# Side-chain swaps in a nanobody against a Kriegella HMA domain protein

Target, an HMA domain-containing protein from Kriegella: MVEVYRTNIRDERQADFLVKRLQEKYPTYKINFDLEDCDNILRVEGKELSAQTEHICGILEDFGFKAIILEDIPNEVSNGIE

Starting nanobody, numbered sequentially along the chain: EVQLVESGGGQVETGGSLRLSCQASGSTSRIEIMAWFRQRPGKEREFVATITLENGPPTYGSSVKGRFTISRDNAKSTVYLQMNSLKPEDTAVYYCYAQLEYSESWGQGTQVTVSS

Modelled complex:
Amino acid sequence: MVEVYRTNIRDERQADFLVKRLQEKYPTYKINFDLEDCDNILRVEGKELSAQTEHICGILEDFGFKAIILEDIPNEVSNGIE
Amino acid sequence: EVQLVESGGGQVETGGSLRLSCQASGSTSRIEIMAWFRQRPGKEREFVATITLENGPPTYGSSVKGRFTISRDNAKSTVYLQMNSLKPEDTAVYYCYAQLEYSESWGQGTQVTVSS
């Protein structure tokens, strides 16, 4: 299962910091950013992701960033269908 | 390797201010991010603020935004946390943190106590 989030993270070092923080909470998830995308995409792959969406957004917000899930994108990275 | 030493903690009354310092030594050119975390009594360690060595703006935890300011002095490899409008709930051990590409380093912590 893959979920994709639009974020306001623009700095590669901040993205790497957040990946490490997220990886501590979800060691079995595959987590990466695509900062070349204009929406600064966070991609998360793992089991039971839908149960973790709110917590993942909360972690980014706790570090002063924003994340909005792109719910209509099953297995691709995009700016959303709309 | 990077070693981190905090200073500036102490006791202050509600509404007061303190400035924490974190001096980094060793392989400091490899540091990518420095941050402050804190651990309040009986609570998990929580994020306070970050600063990058390059282009990102500083970020803050929601409970301290607008009251705390993180800054850096590149000439001395030092990061500061200016804490204003302190509240009793800011009482905690404050830890300096540095992240390198493949490692991280934590300071020993400095106690901040905000009295009523």
């Amino acid at each position: 299962m893959v979920e994709v989030y639009r974020t306001n993270i623009r700095d590669e070092r901040q993205a790497d910091f957040l990946v490490k923080r997220l990886q501590e909470k979800y060691p079995t998830y595959k987590i990466n950013f695509d900062l070349e995308d204009c929406d600064n995409i966070l991609r998360v792959e793992g089991k039971e992701l839908s149960a973790q969406t709110e917590h993942i957004c909360g972690i980014l917000e706790d570090f002063g960033f924003k994340a909005i899930i792109l719910e209509d994108i099953p297995n691709e990275v995009s700016n959303g269908i709309e | 390797e990077v070693q981190l030493v905090e200073s500036g903690g102490g006791q202050v009354e509600t509404g007061g201010s303190l400035r924490l310092s974190c001096q980094a030594s060793g392989s400091t050119s490899r540091i990518e991010i420095m941050a402050w975390f804190r651990q309040r009594p009986g609570k998990e360690r929580e994020f306070v603020a970050t600063i990058t060595l390059e282009n990102g703006p500083p970020t803050y935890g929601s409970s301290v935004k607008g009251r705390f300011t993180i800054s850096r002095d590149n000439a001395k490899s030092t990061v500061y946390l200016q804490m204003n409008s302190l509240k009793p709930e800011d009482t905690a051990v404050y830890y300096c943190y540095a992240q390198l590409e493949y490692s991280e380093s934590w300071g020993q912590g400095t106690q901040v106590t905000v009295s009523s």

All structures and binding outcomes here are a model's predictions, not measurements.

## Step 1

With I31K in CDR1 and G56E in CDR2, the nanobody ranks lower than the starting design, which remains the reference. Binder Ile31 has no lasting contact, and Gly56 only grazes target Asp11. The variant cannot be placed reliably, so its contacts are unknown. A glutamate near Asp11 could be repelled, but that is conjecture.

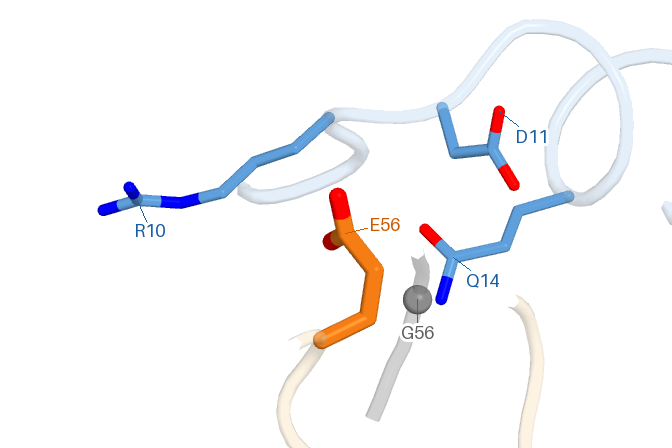
G56E near target Arg10, Asp11 and Gln14, with the old side chain gray, the new one orange and target residues blue. Dashes in these pictures mark polar contacts in a single prediction; the text follows the consensus of the predictions, so the two can differ.

## Step 2

P57I in CDR2, with Y97T and E104Y in CDR3, is predicted to bind more weakly and is dropped. In the reference, binder Pro57 hydrogen-bonds through its backbone to target Gln14. Binder Tyr97 lies against target Phe17 and hydrogen-bonds to Arg21, which also forms a salt bridge with binder Glu104. The variant's position is uncertain, though changing both partners of Arg21 is a plausible cost.

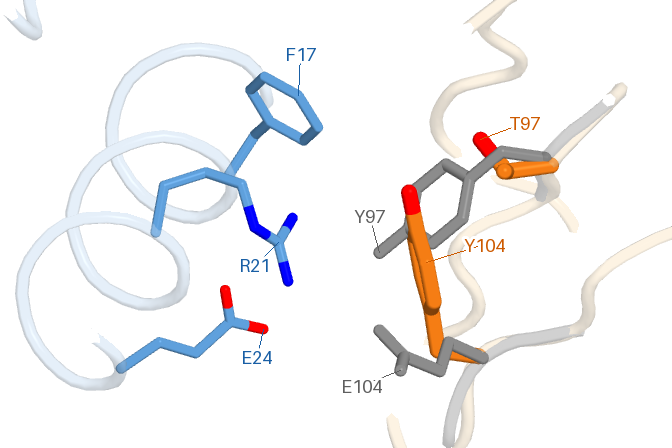
E104Y and Y97T laid onto the reference pose, beside target Phe17, Arg21 and Glu24.

## Step 3

E32Q in CDR1, P58S in CDR2 and Q99F in CDR3 make the modelled interaction stronger, and this becomes the reference. Binder Gln32 still rests against target Arg13, but without the negative charge that Glu32 held near target Asp16. Binder Phe99 keeps the glutamine's contacts with target Phe17 and Lys20 and also reaches Asp16. Its ring suits an aromatic neighbor and a lysine's nonpolar stem. Binder position 58 makes no lasting contact before or after.

CDR2 also adjusts: Thr52 and the Leu53 backbone engage target Arg13, Glu54 loses its salt bridge there, and Pro57 trades its hydrogen bond to target Gln14 for simple contact. Less repulsion and better packing may both contribute.

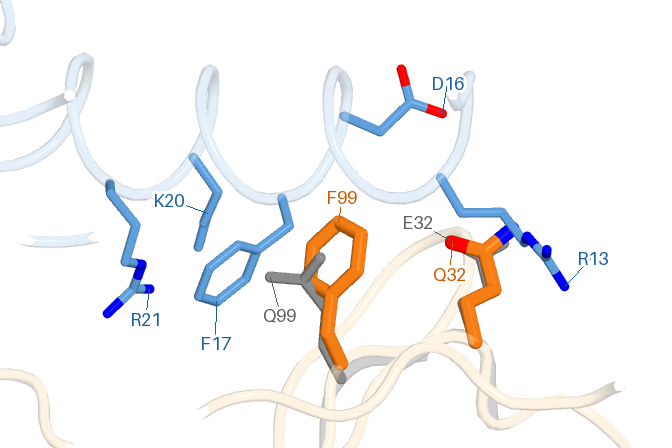
Q99F and E32Q among target Arg13, Asp16, Phe17 and Lys20.

## Step 4

The pair I33L in CDR1 and T52V in CDR2 is computed to be favorable and is carried forward. Binder Leu33 stays on target Phe17 but gives up the isoleucine's contact with Gln14. Where binder Thr52 met only target Arg13, Val52 nestles against Asp11, Arg13 and Gln14. Valine replaces threonine's hydroxyl with a methyl, which may fit the carbon portions of these polar residues better.

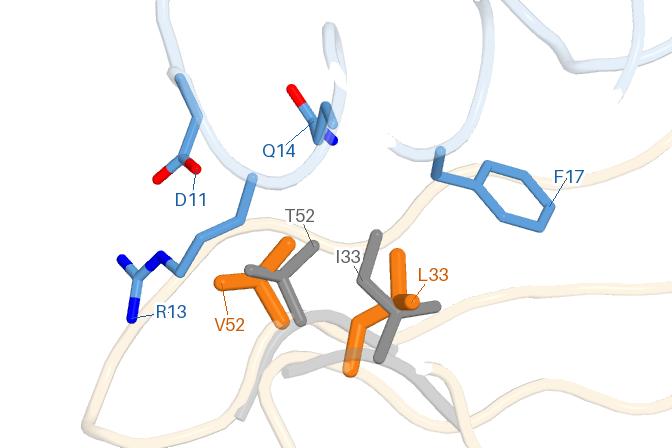
T52V and I33L beside target Asp11, Arg13, Gln14 and Phe17.

## Step 5

E54L and P57V, both in CDR2, leave predicted binding about the same, and the reference stands. Binder Leu54 lies along target Arg13, which Glu54 only brushes in the reference. Binder Val57 loses the proline's contact with target Asp11 and skims Gln14, while binder Asn55 gains a hydrogen bond to Asp11. The gains and losses may cancel.

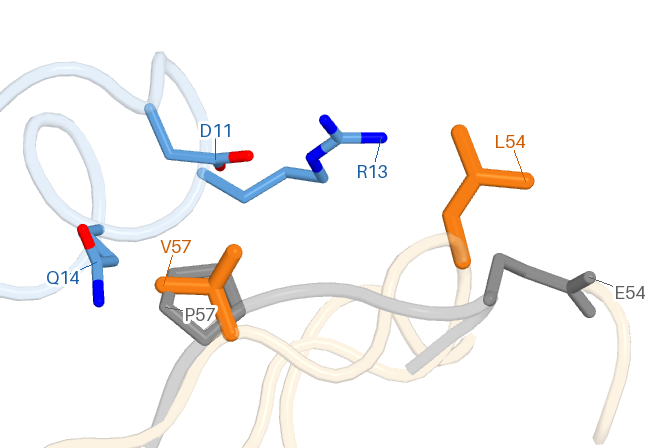
P57V and E54L near target Asp11, Arg13 and Gln14.

## Step 6

G56L in CDR2 with E104A in CDR3 ranks far lower and is discarded. Binder Glu104 sits against target Lys20 and pairs with Arg21, despite the like charge of nearby Glu24. Alanine forms no salt bridge and hardly reaches Lys20. Binder Leu56 meets target Asp11, where glycine only skimmed Arg13, but binder Val52 and Pro57 lose Asp11. Either the missing charge pair or the rearranged loop could be responsible.

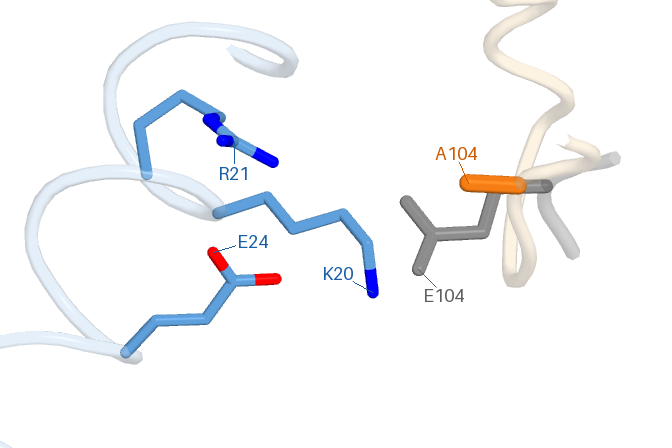
E104A facing target Lys20, Arg21 and Glu24.

## Step 7

Predicted binding is much weaker with V52Y in CDR2 and E104Q in CDR3, so the reference is unchanged. No dependable bound arrangement emerges. Tyrosine may be too large for the place binder Val52 fills among target Asp11, Arg13 and Gln14, and glutamine lacks the charge that pairs binder Glu104 with target Arg21.

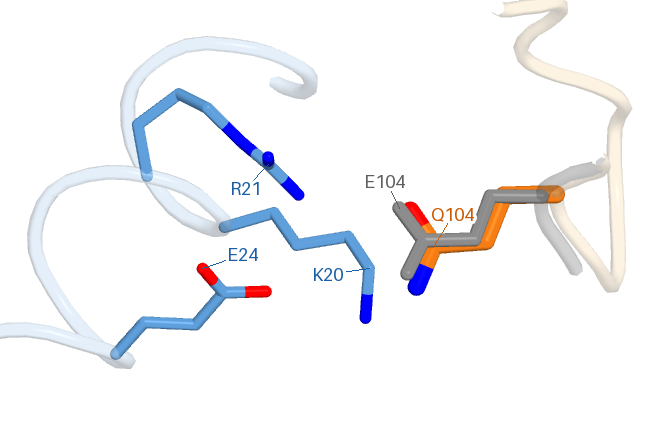
E104Q laid onto the reference pose, near target Lys20, Arg21 and Glu24.

## Step 8

G56L in CDR2, now with Y97V in CDR3, is computed to be strongly unfavorable and is not kept. The model cannot settle on a placement. Valine removes the ring that binder Tyr97 sets against target Phe17. Both variants carrying Leu56 fall sharply, which suggests the loop may need glycine's flexibility, although that swap is never tested alone.

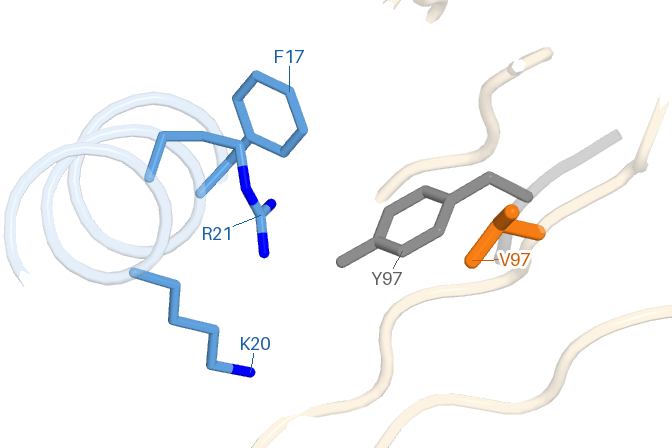
Y97V near target Phe17, Lys20 and Arg21.

## Step 9

With P57A in CDR2 and E101K in CDR3, the nanobody is predicted to bind more tightly and becomes the new reference. Binder Glu101 has no lasting contact, whereas Lys101 forms a salt bridge with target Asp16. Binder Ala57 leaves target Asp11 and only brushes Gln14. Elsewhere in CDR2, Asn55 hydrogen-bonds to target Asp11, Glu54 settles against Arg13, and Thr59 reaches Gly64.

Step 5 shows a similar shift around position 57 with no net benefit. That points to the new charge pair as the likelier source of the gain, without proving it.

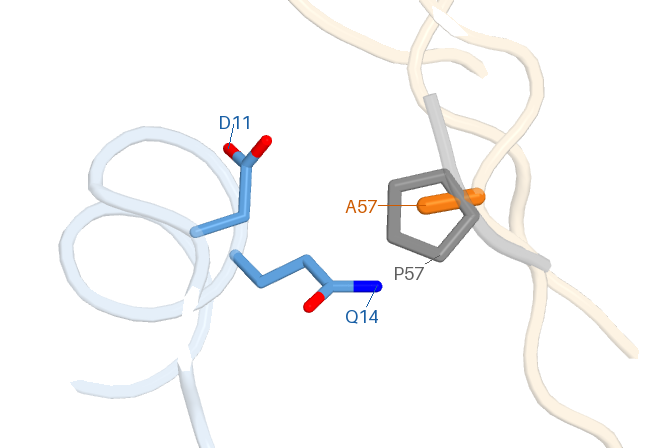
P57A beside target Asp11 and Gln14.

## Step 10

The modelled interaction gets weaker with S58G in CDR2 plus Y97F and F99Y in CDR3, and the swaps are dropped. Binder Phe97 keeps target Phe17 but has no hydroxyl to bond with Arg21, and binder Glu104 slips off target Lys20. Binder Tyr99 touches the same residues as Phe99, and position 58 still just grazes target Gln14. The cost might come from the lost bond, the added hydroxyl at 99 or a looser loop; the contacts do not decide.

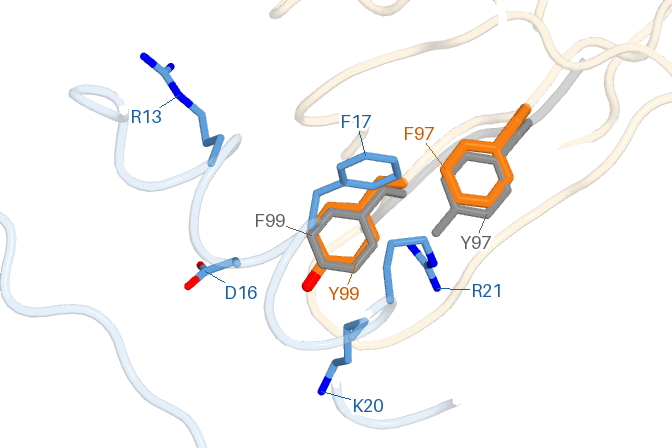
F99Y and Y97F around target Asp16, Phe17, Lys20 and Arg21.

## Step 11

A57N and T59Y in CDR2 rank much lower, leaving the reference in place. Binder Asn57 gains a backbone hydrogen bond to target Gln14, and Tyr59 touches Gln14 as well as Gly64 and Phe65. However, binder Thr59's hydrogen bond to the backbone of target Phe63 disappears, as does the salt bridge from binder Lys101 to target Asp16. The larger ring may shift the nanobody, adding contact at the expense of specific polar pairs.

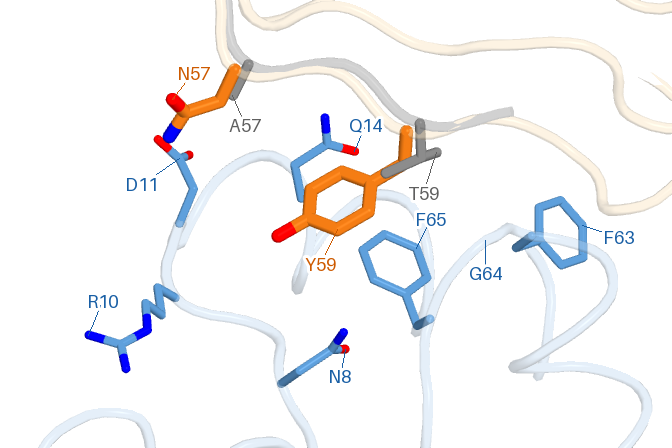
T59Y and A57N near target Gln14, Phe63, Gly64 and Phe65.

## Step 12

V52W in CDR2 with F99L in CDR3 is predicted to bind far more weakly and is set aside. The complex is too uncertain to read contacts from. As in step 7, a bulky aromatic replaces the compact binder Val52 and may crowd the site. Leucine also removes binder Phe99's flat surface from target Asp16, Phe17 and Lys20.

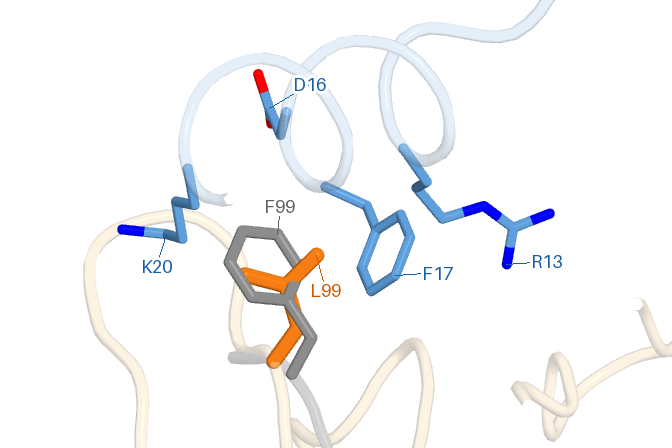
F99L near target Asp16, Phe17 and Lys20.

## Step 13

F99V and E104L in CDR3 weaken the modelled interaction greatly, and the reference holds. Binder Val99 retains target Phe17 and Lys20 but falls short of Asp16. Binder Leu104 touches target Lys20 yet cannot pair with Arg21, and binder Lys101 loses its bridge to Asp16. Binder Phe47 and Thr50 gain contact with target Phe17, which apparently does not make up for the lost charge pairs.

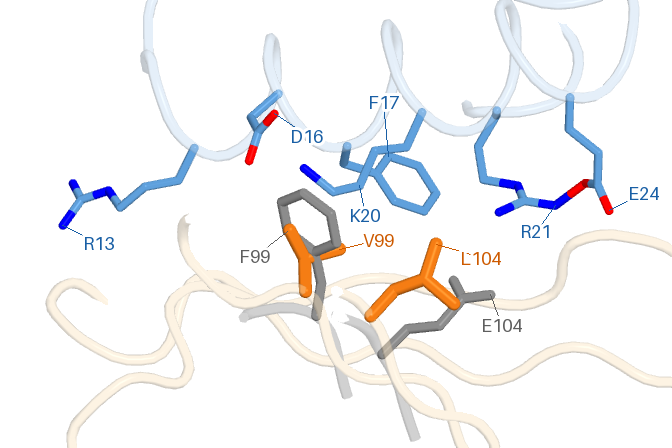
F99V and E104L along target Asp16, Phe17, Lys20 and Arg21.

## Step 14

E54S in CDR2 and E104K in CDR3 are computed to be unfavorable and are not retained. In the current reference, binder Glu54 forms a salt bridge with target Arg13, which serine hardly reaches. Binder Lys104 pairs with target Glu24 but brings a like charge close to Arg21. Binder Tyr97 loses its bond to Arg21, and Lys101 its bridge to target Asp16. The Glu24 pairing may offer partial compensation.

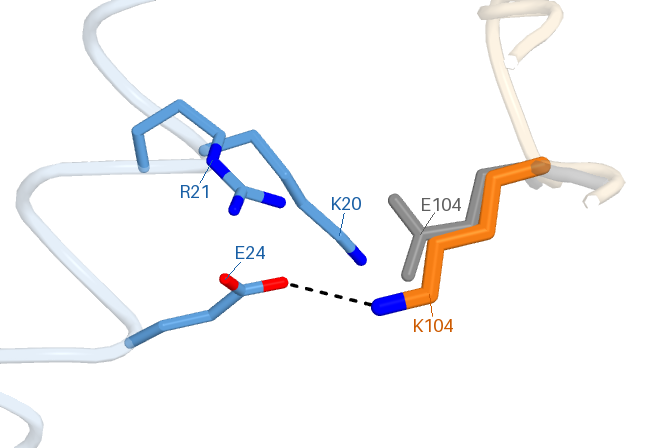
E104K among target Lys20, Arg21 and Glu24.

## Step 15

Y97G with E104T, both in CDR3, ranks far lower, so the reference stays. Neither new residue holds a contact, and target Arg21 loses both partners. Binder Phe99 leaves target Asp16 and Lys20, while Lys101 loses its salt bridge. The backbone of binder Leu100 and Lys101 hydrogen-bonds to target Lys20 instead, suggesting that CDR3 settles into a less useful position.

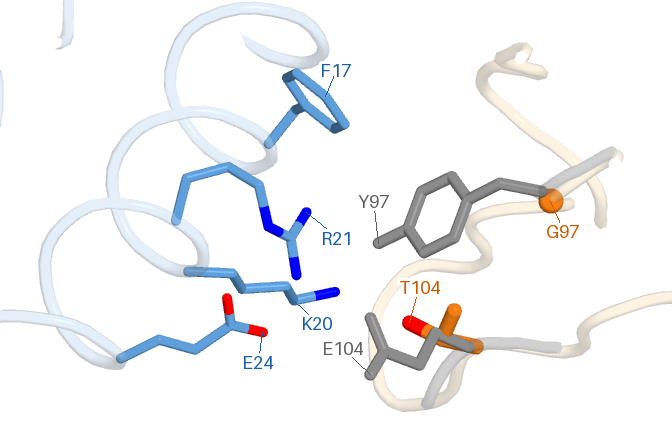
E104T and Y97G near target Phe17, Lys20, Arg21 and Glu24.

## Step 16

Predicted binding is essentially unchanged by S58T in CDR2 and Y97N in CDR3, and the reference is kept. Binder Thr58 skims target Gln14 as serine does. Binder Asn97 only brushes target Phe17 and Arg21, while framework Phe47 comes against Phe17, perhaps compensating. Tyr97's ring and hydrogen bond therefore appear dispensable here, so their loss alone is a doubtful explanation for earlier declines.

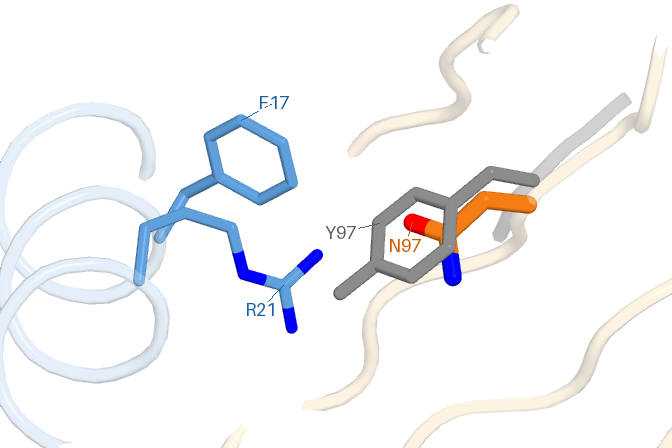
Y97N beside target Phe17 and Arg21.

## Step 17

With E54W and S58D in CDR2 and E104Q in CDR3, predicted binding is much weaker, and the variant is dropped. Binder Trp54 lies against target Arg13 without a salt bridge, and Asp58 makes no lasting contact. Binder Gln104 only grazes target Lys20, Arg21 and Glu24, and binder Lys101 again parts from target Asp16. The combined loss of charge pairs is the likely cost.

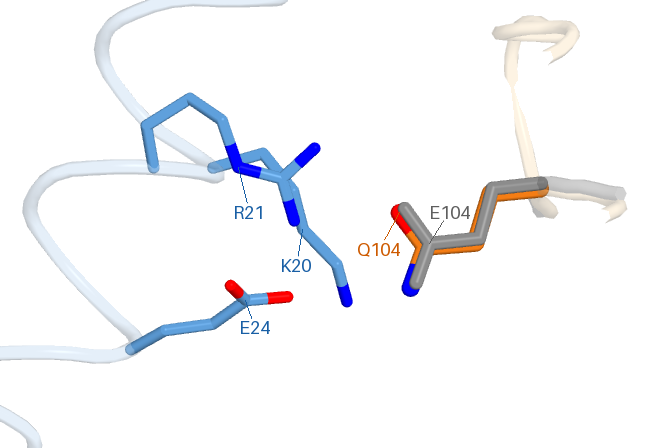
E104Q beside target Lys20, Arg21 and Glu24.

## The final design and what the target favors

The best design is the reference from step 9, carrying E32Q, I33L, T52V, P57A, P58S, Q99F and E101K. It ranks far higher than the start, and its interface is predicted with confidence.

Final nanobody: EVQLVESGGGQVETGGSLRLSCQASGSTSRIQLMAWFRQRPGKEREFVATIVLENGASTYGSSVKGRFTISRDNAKSTVYLQMNSLKPEDTAVYYCYAFLKYSESWGQGTQVTVSS

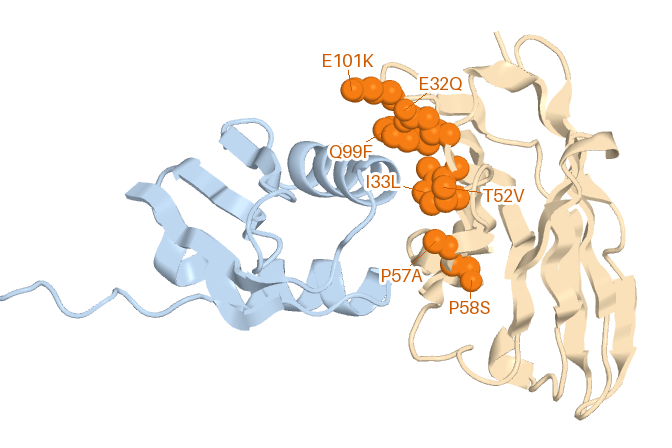
The final complex, with the target pale blue, the nanobody pale orange and side chains that differ from the start as orange spheres.

The predictions favor a hydrophobic center edged by matched charges. Binder Leu33, Phe37, Tyr97 and Phe99 surround target Phe17, while framework Phe37 and Phe47 cover target Phe63. Phenylalanine is the preferred choice at 99, whereas 97 can accept asparagine.

At the edges, the predictions favor neutral glutamine at binder 32 and lysine at 101, both near target Asp16, and glutamate at 104 for target Arg21. Every variant replacing Glu104 ranks lower, though each carries other swaps too. Binder Glu54 pairs with target Arg13, but leucine there is tolerated in an earlier reference.

In CDR2, the predictions favor compact residues: valine at 52, glycine at 56, alanine at 57 and threonine at 59 for its bond to the target Phe63 backbone, with binder Asn55 bonding to target Asp11. They argue against bulky side chains at 52, 56 and 59, and against trading salt bridges for extra nonpolar contact in CDR3. Because all swaps come in groups, these single-position preferences remain inferences.